Reading a minibinder's grip on a response regulator, mutant by mutant

The target is a DNA-binding response regulator from Puia, and the binder is an 87-residue minibinder. Every structure and every binding outcome below comes from computation, not from a laboratory measurement.

Target sequence: MSIQPPTHILVIDEIPLIAVGLHETFRFIDPAIRVEHTENVFTALSAKSFEAVDWQLIILGSTEENTPGSLLLPAAELKAKFPGSHLMIYTGTYDPHIIEKMKETGIDAYVHKAEPVDEIRKAYQYIMAGEPYISGIFHTLFFDYRYGVKR
Starting binder sequence: MTYEELRRERFLKYLRLLAKALKRFREAEKAYKESGGGEDSPEGRRYRKARWMFLESRDFFLKKFRDYMEENGISYDDVAKMVKELL

The site on the target combines an oily helical patch (L17, I18, V20, G21), an acidic residue beside it (E24), and loops carrying E14, I15, S62, T63, E64, K113 and A114. The strand residue Y90 and the helix residue V117 lie close by.

The binder meets this site with two helices. From helix 1, R10 forms a salt bridge with target E24, Y14 hydrogen-bonds to E24 and covers the oily patch, and binder L17 touches target L17 and V20. From helix 2, K49 pairs with target E14, W52 covers the loops, E56 pairs with K113, F60 sits on the oily patch, and K64 pairs with E24. Each mutant below is compared with the parent, the best design so far.

1. The substitutions are L18S+W52H. Binder L18, on helix 1, only grazes target L17. W52, on helix 2, lies across target E14, I15, S62, T63 and E64. Would you kindly say whether this mutant binds more tightly or more loosely than the parent?
Result: Much more loosely, by prediction; the parent stays. H52 touches only target E65, while S18 still grazes L17. A likely reason is that the smaller H cannot cover the loops as the broad W does.

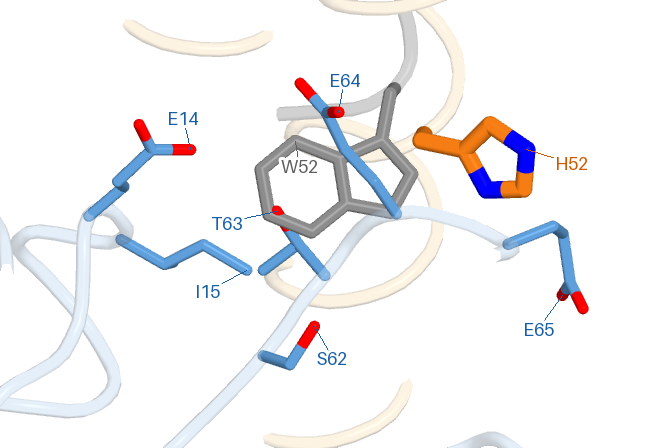
Close-up of W52H, old side chain gray, new one orange, and target residues E14, I15, S62, T63, E64 and E65 blue. Throughout, dashed lines are the polar contacts of just the one model drawn; the description keeps to bonds found in a majority of the models.

2. The substitutions are F61K+K64Y, both on helix 2. F61 rests on target L17, and K64 forms a salt bridge with E24. Is this mutant a stronger binder than the parent?
Result: No, it is predicted to be far weaker, and the parent stays. The model finds no reliable placement, so there are no new contacts to read. K61 would put a charge near oily L17, and Y64 gives up a charge that suits E24; either may contribute.

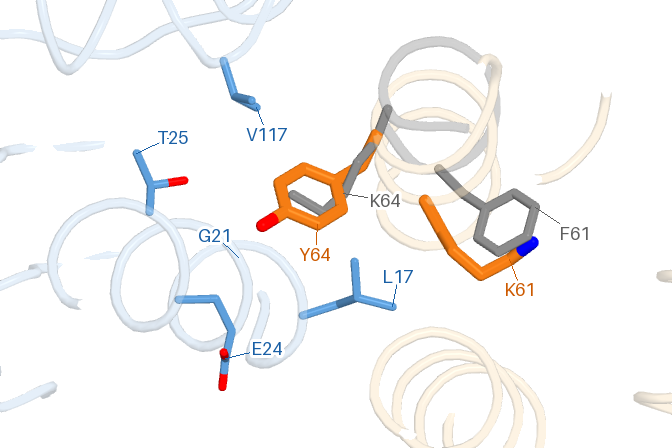
Close-up of F61K and K64Y with target residues L17, G21, E24, T25 and V117.

3. The substitutions are F60Y+K64E, on helix 2. F60 touches target L17, I18, G21 and Y90; K64 pairs with E24. Should this mutant go into the affinity-maturation round?
Result: Yes; it is predicted to bind better, and it becomes the parent. Y60 hydrogen-bonds to target Y90 and reaches K113, while E64 only grazes V117. Binder K13 now pairs with E24, where R10 keeps its salt bridge. The hydroxyl that Y has and F lacks may help, but the two substitutions are not separated.

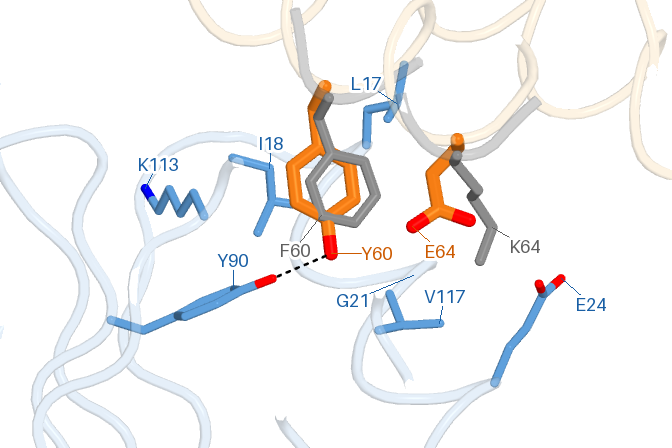
Close-up of F60Y and K64E with target residues L17, I18, G21, E24, Y90, K113 and V117.

4. The substitutions are Y60F+K63A, on helix 2. Y60 touches target L17, I18, Y90 and K113, with a hydrogen bond to Y90. The K63 side chain hydrogen-bonds to the backbone of K113 and E115 and rests on A114. Keep or toss, binding-wise?
Result: Toss; predicted binding worsens greatly, and the parent stays. F60 touches L17, I18 and V117, and A63 still meets A114, but all those hydrogen bonds are gone. Their loss is a plausible cause, shared between the two positions.

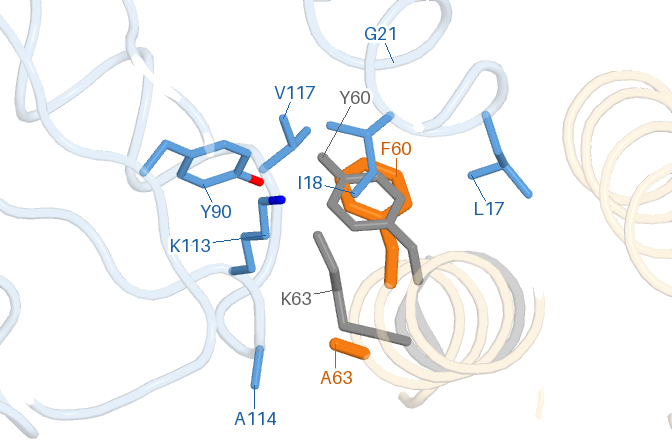
Close-up of Y60F and K63A with target residues L17, I18, G21, Y90, K113, A114 and V117.

5. The substitutions are Y60F+L62F. Y60 has the contacts just described; L62, also on helix 2, has no steady contact with the target. If this mutant were made, would it lose grip?
Result: Yes, its grip is expected to loosen, so the parent stays. F60 still touches target L17, I18, G21 and Y90, but lacks the hydrogen bond to Y90 and the contact with K113. F62 touches nothing steadily. The missing hydroxyl at 60 is the likelier cause, though L62F is not ruled out.

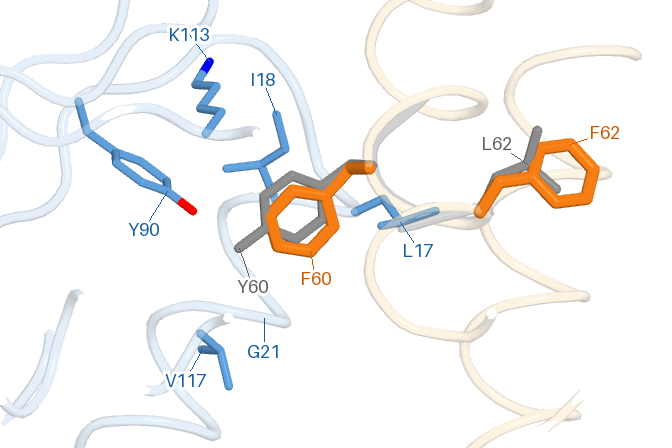
Close-up of Y60F and L62F with target residues L17, I18, G21, Y90, K113 and V117.

6. The substitutions are L17Y+L22K on helix 1 and S57T+K63I on helix 2. Binder L17 touches target L17 and V20, L22 touches nothing steadily, S57 touches L17, and K63 holds the backbone of K113 and E115 and rests on A114. True or false: binding changes very little?
Result: False; binding is predicted to improve, and this mutant becomes the parent. Y17 adds target P16 to its contacts, T57 still meets L17, and I63 keeps A114 without the hydrogen bonds. Y60 gains G21 but loses Y90 and K113. The larger aromatic Y17 may help, but no single substitution can claim the gain.

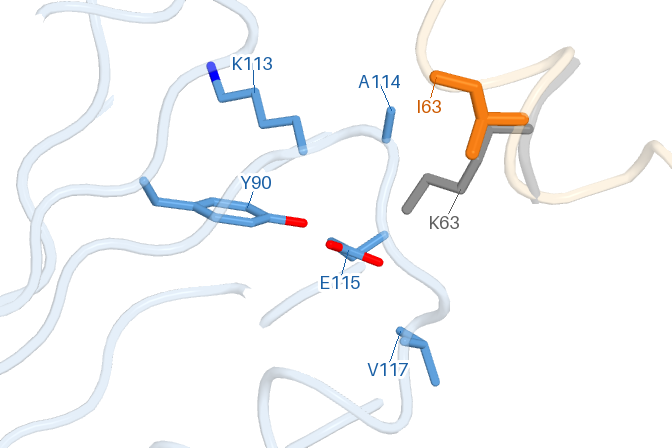
Close-up of K63I with target residues Y90, K113, A114, E115 and V117.

7. The substitutions are Y17H+E56T. Y17 covers target P16, L17 and V20 from helix 1; E56, on helix 2, touches I15. Would you kindly say whether this mutant binds more tightly or more loosely?
Result: More loosely, by prediction, and the parent stays. H17 reaches only target L17, while T56 still touches I15. The smaller, more polar H probably suits this oily surface less well than Y.

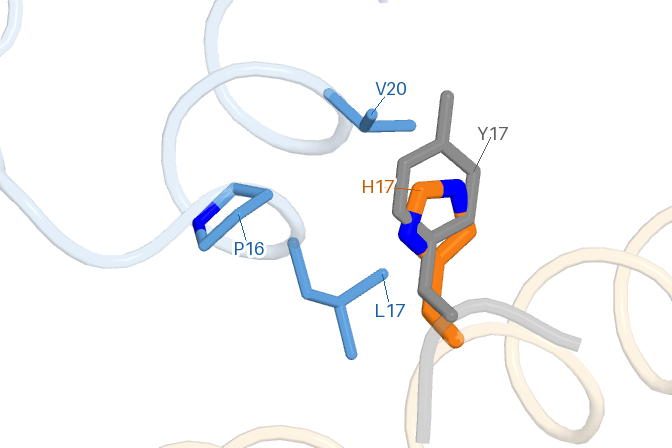
Close-up of Y17H with target residues P16, L17 and V20.

8. The substitutions are R10E+Y14Q on helix 1 and F61L+E64R on helix 2. R10 pairs with target E24; Y14 touches L17, V20 and E24 and hydrogen-bonds to E24; F61 grazes L17; E64 rests on V117. Is this mutant a stronger binder than the parent?
Result: No, it is predicted to be far weaker; the parent stays. The modelled complex is too uncertain to show what the new residues touch. Placing E10 near the like-charged E24 is a probable handicap, one of four changes.

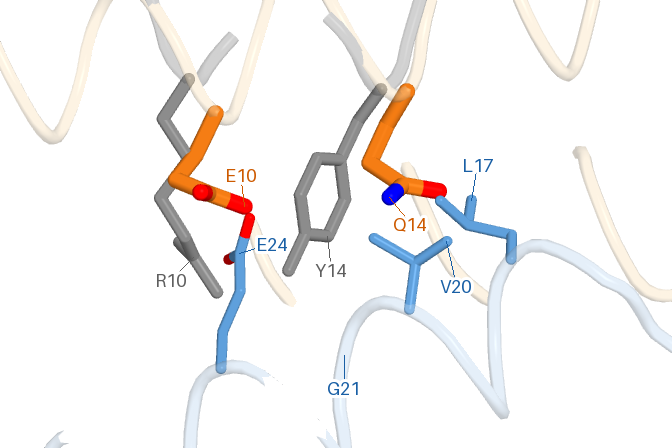
Close-up of R10E and Y14Q, laid onto the parent's pose, with target residues L17, V20, G21 and E24.

9. The substitutions are L12E+K13R, on helix 1. L12 has no steady contact with the target, and K13 forms a salt bridge with E24. Should this mutant go into the affinity-maturation round?
Result: Optional; predicted binding is about the same, and the parent stays. R13 keeps the salt bridge, E12 still touches nothing steadily, and F61 now rests on target L17. R and K both carry a positive charge, which probably explains the easy exchange.

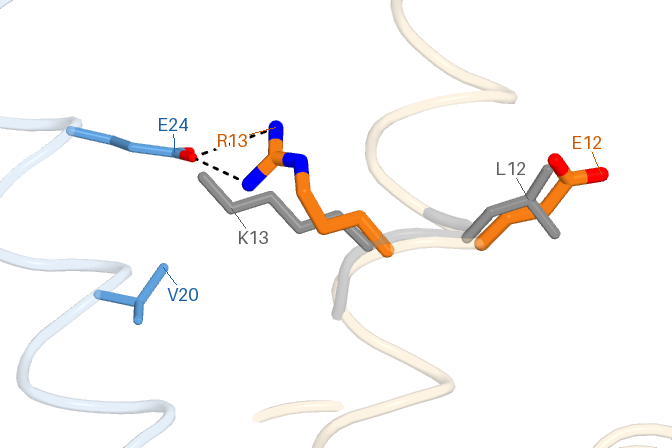
Close-up of L12E and K13R with target residues V20 and E24.

10. The substitutions are R10H+K13V+Y14F on helix 1 and K49R on helix 2. R10 and K13 both pair with target E24, Y14 hydrogen-bonds to it, and K49 pairs with E14 and touches E64. Keep or toss, binding-wise?
Result: Toss; predicted binding worsens greatly, and the parent stays. H10 and V13 make no steady contact. F14 keeps its oily contacts and adds G21, but has no hydrogen bond, while R49 pairs with both E14 and E64. Losing the positive partners of E24 likely outweighs the gain at 49.

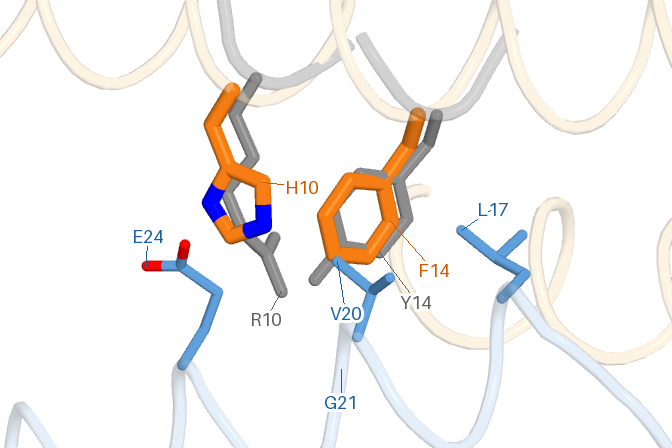
Close-up of R10H and Y14F with target residues L17, V20, G21 and E24.

11. The substitutions are R48K+K84E. R48, on helix 2, grazes target E64; K84, on helix 3, has no steady contact. If this mutant were made, would it lose grip?
Result: No, its grip is expected to stay about the same; the parent stays. K48 grazes E64 just as R48 did, and E84 remains out of contact. Both positions probably sit at or beyond the edge of the interface.

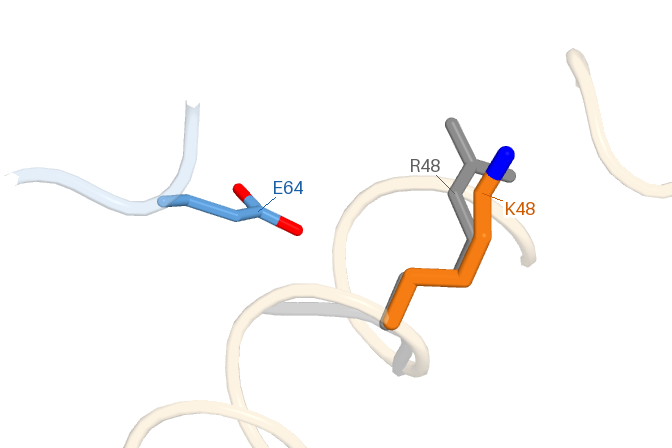
Close-up of R48K with target residue E64.

12. The substitutions are K13R+L55E. K13 pairs with target E24 from helix 1; L55, on helix 2, has no steady contact. True or false: binding changes very little?
Result: True, by prediction; the parent stays. R13 again keeps the salt bridge, E55 touches nothing steadily, and F61 rests on target L17. The preserved charge at 13 is the likely reason that substitution is tolerated.

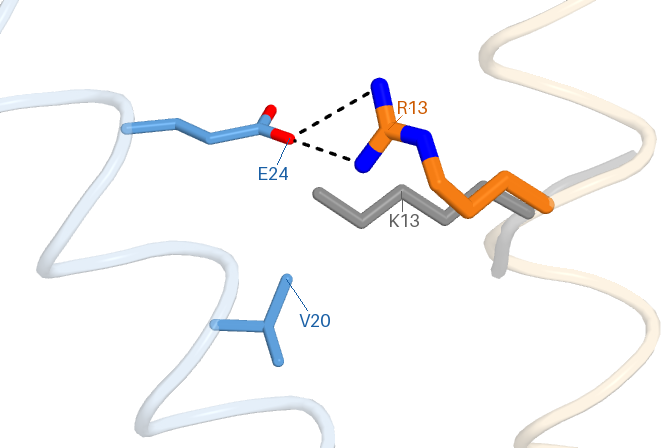
Close-up of K13R with target residues V20 and E24.

13. The substitutions are Y14Q+K49H+F61W+E64W. Y14 touches target L17, V20 and E24, with a hydrogen bond to E24; K49 pairs with E14 and touches E64; F61 grazes L17; E64 rests on V117. Would you kindly say whether this mutant binds more tightly or more loosely?
Result: Much more loosely, by prediction, and the parent stays. W61 rests on L17, and W64 covers L17, I18, G21 and V117. Q14 keeps the hydrogen bond but, of the oily patch, only V20; H49 hydrogen-bonds to E64 but loses the salt bridge with E14. These losses may matter, yet the contacts alone don't explain so large a drop.

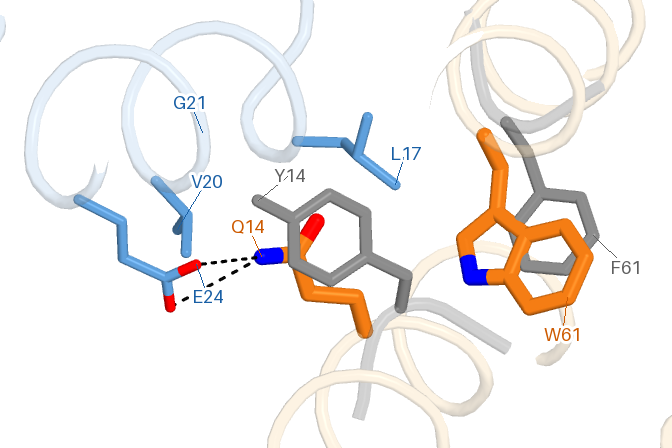
Close-up of Y14Q and F61W with target residues L17, V20, G21 and E24.

14. The substitutions are R10E+Y14F+Y17M on helix 1 and K49M on helix 2. R10 pairs with target E24, Y14 hydrogen-bonds to it, Y17 covers P16, L17 and V20, and K49 pairs with E14. Is this mutant a stronger binder than the parent?
Result: No, it is predicted to be far weaker; the parent stays. No trustworthy arrangement emerges, so the new contacts are unknown. Two positive charges facing target acids are removed, one replaced by a negative charge, which probably hurts.

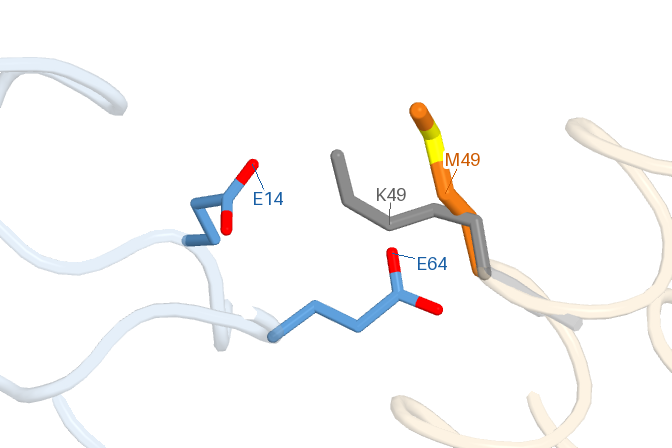
Close-up of K49M, laid onto the parent's pose, with target residues E14 and E64.

15. The substitutions are Y17L+E56W. Y17 covers target P16, L17 and V20; E56 touches I15. Should this mutant go into the affinity-maturation round?
Result: No; it is predicted to undermine binding badly, and the parent stays. L17 of the binder loses P16. W56 gains G92 and K113, and Y60 regains its hydrogen bond to Y90, but K49 loses its touch on E64 and W52 its touch on E14. Bulky W56 may disturb its neighbors.

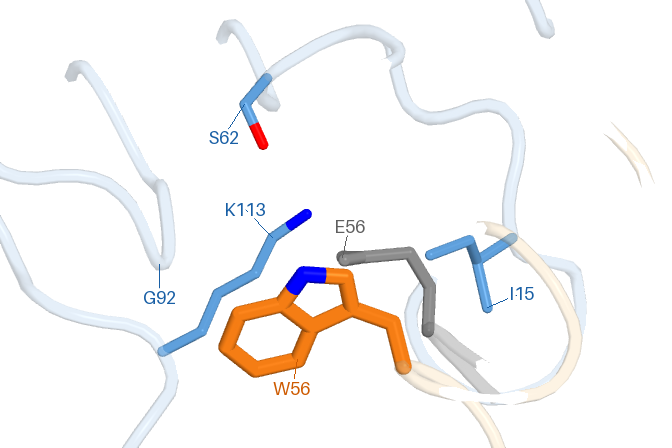
Close-up of E56W with target residues I15, S62, G92 and K113.

16. The substitutions are R10L+Y60M+F61I+E64K. R10 pairs with target E24, Y60 touches L17, I18 and G21, F61 grazes L17, and E64 rests on V117. Keep or toss, binding-wise?
Result: Toss; predicted binding worsens, and the parent stays. The binder shifts on the target. K64 hydrogen-bonds to the backbone of K113 and E115, L10 touches E24 and V117, and M60 touches I18, K113 and A114. But I61 has no steady contact, and Y14 loses V20 and E24. The lost polar hold on E24 is a plausible cause.

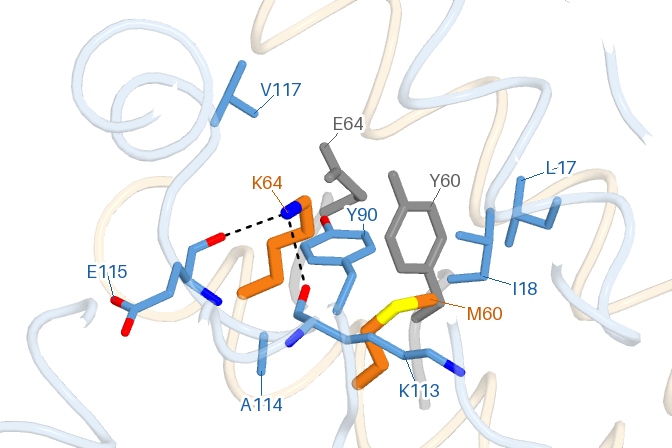
Close-up of Y60M and E64K with target residues L17, I18, Y90, K113, A114, E115 and V117.

17. The substitutions are R10M+Y14F+K49R+F61L. R10 pairs with target E24, Y14 hydrogen-bonds to it, K49 pairs with E14, and F61 grazes L17. If this mutant were made, would it lose grip?
Result: Yes, its grip is expected to loosen; the parent stays. M10 still touches E24 but carries no charge, F14 keeps only L17, and K13 drops its salt bridge. R49 pairs with E14 and E64, and L61 still grazes L17. The weakened hold on E24 probably costs more than R49 adds.

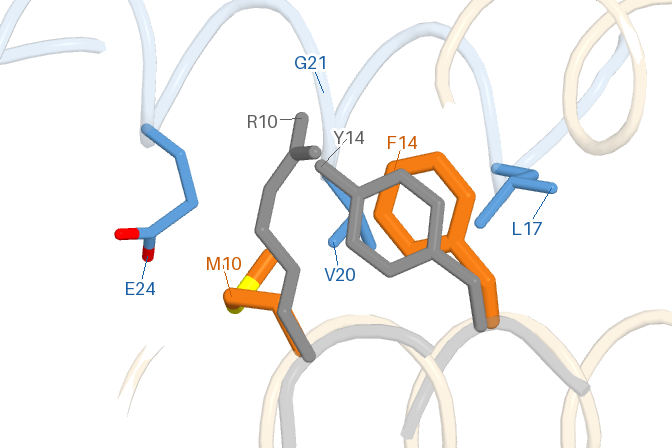
Close-up of R10M and Y14F with target residues L17, V20, G21 and E24.

The best design overall is the mutant from trial 6, which also carries F60Y+K64E from trial 3. It is predicted to bind far better than the starting design.

Final binder sequence: MTYEELRRERFLKYLRYLAKAKKRFREAEKAYKESGGGEDSPEGRRYRKARWMFLETRDYFLIEFRDYMEENGISYDDVAKMVKELL

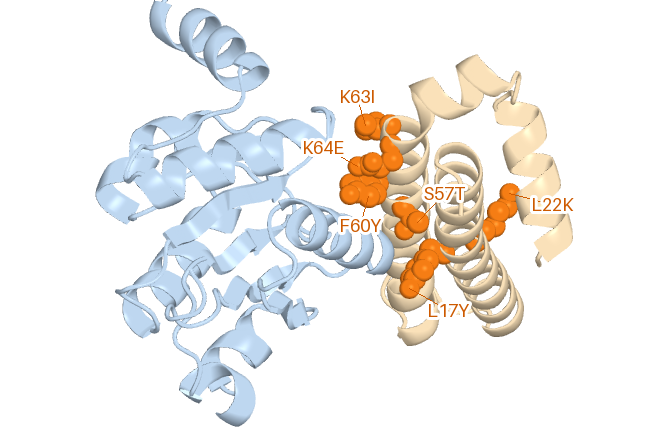
The whole final complex, target pale blue and binder pale orange, with side chains that differ from the start as orange spheres.

What this target wants from a binder

The predictions favor a positive charge facing target E24. R10 and K13 supply it; K13 tolerates R, whereas every mutant that changes R10 is predicted to be worse, always alongside other substitutions. Y14 adds a hydrogen bond to E24 and covers the oily patch. Mutants with F or Q there all fall, again in company.

Over target P16, L17 and V20, a broad aromatic looks best: mutants with H, M or L in place of Y17 all lose predicted binding. At 60, Y appears preferable to F or M, though its hydrogen bond to Y90 is not essential, since the best design lacks it. W52 covers the loops, and its one replacement, H, coincides with a large loss. K49 suits the acids E14 and E64; R keeps those contacts, but its own effect is unresolved.

I63 belongs to the best design and rests on A114, though its separate value is unknown. E64 is also retained, and more contact from W64 brings no predicted gain. Away from the interface, L12E, L55E and K84E are tolerated in their pairings.

What to avoid, on these predictions, is negative charge at 10, loss of the polar hold on E24, small or polar replacements for the aromatics, and bulk at 56 that may disturb its neighbors. More contacts do not by themselves mean a better predicted binder.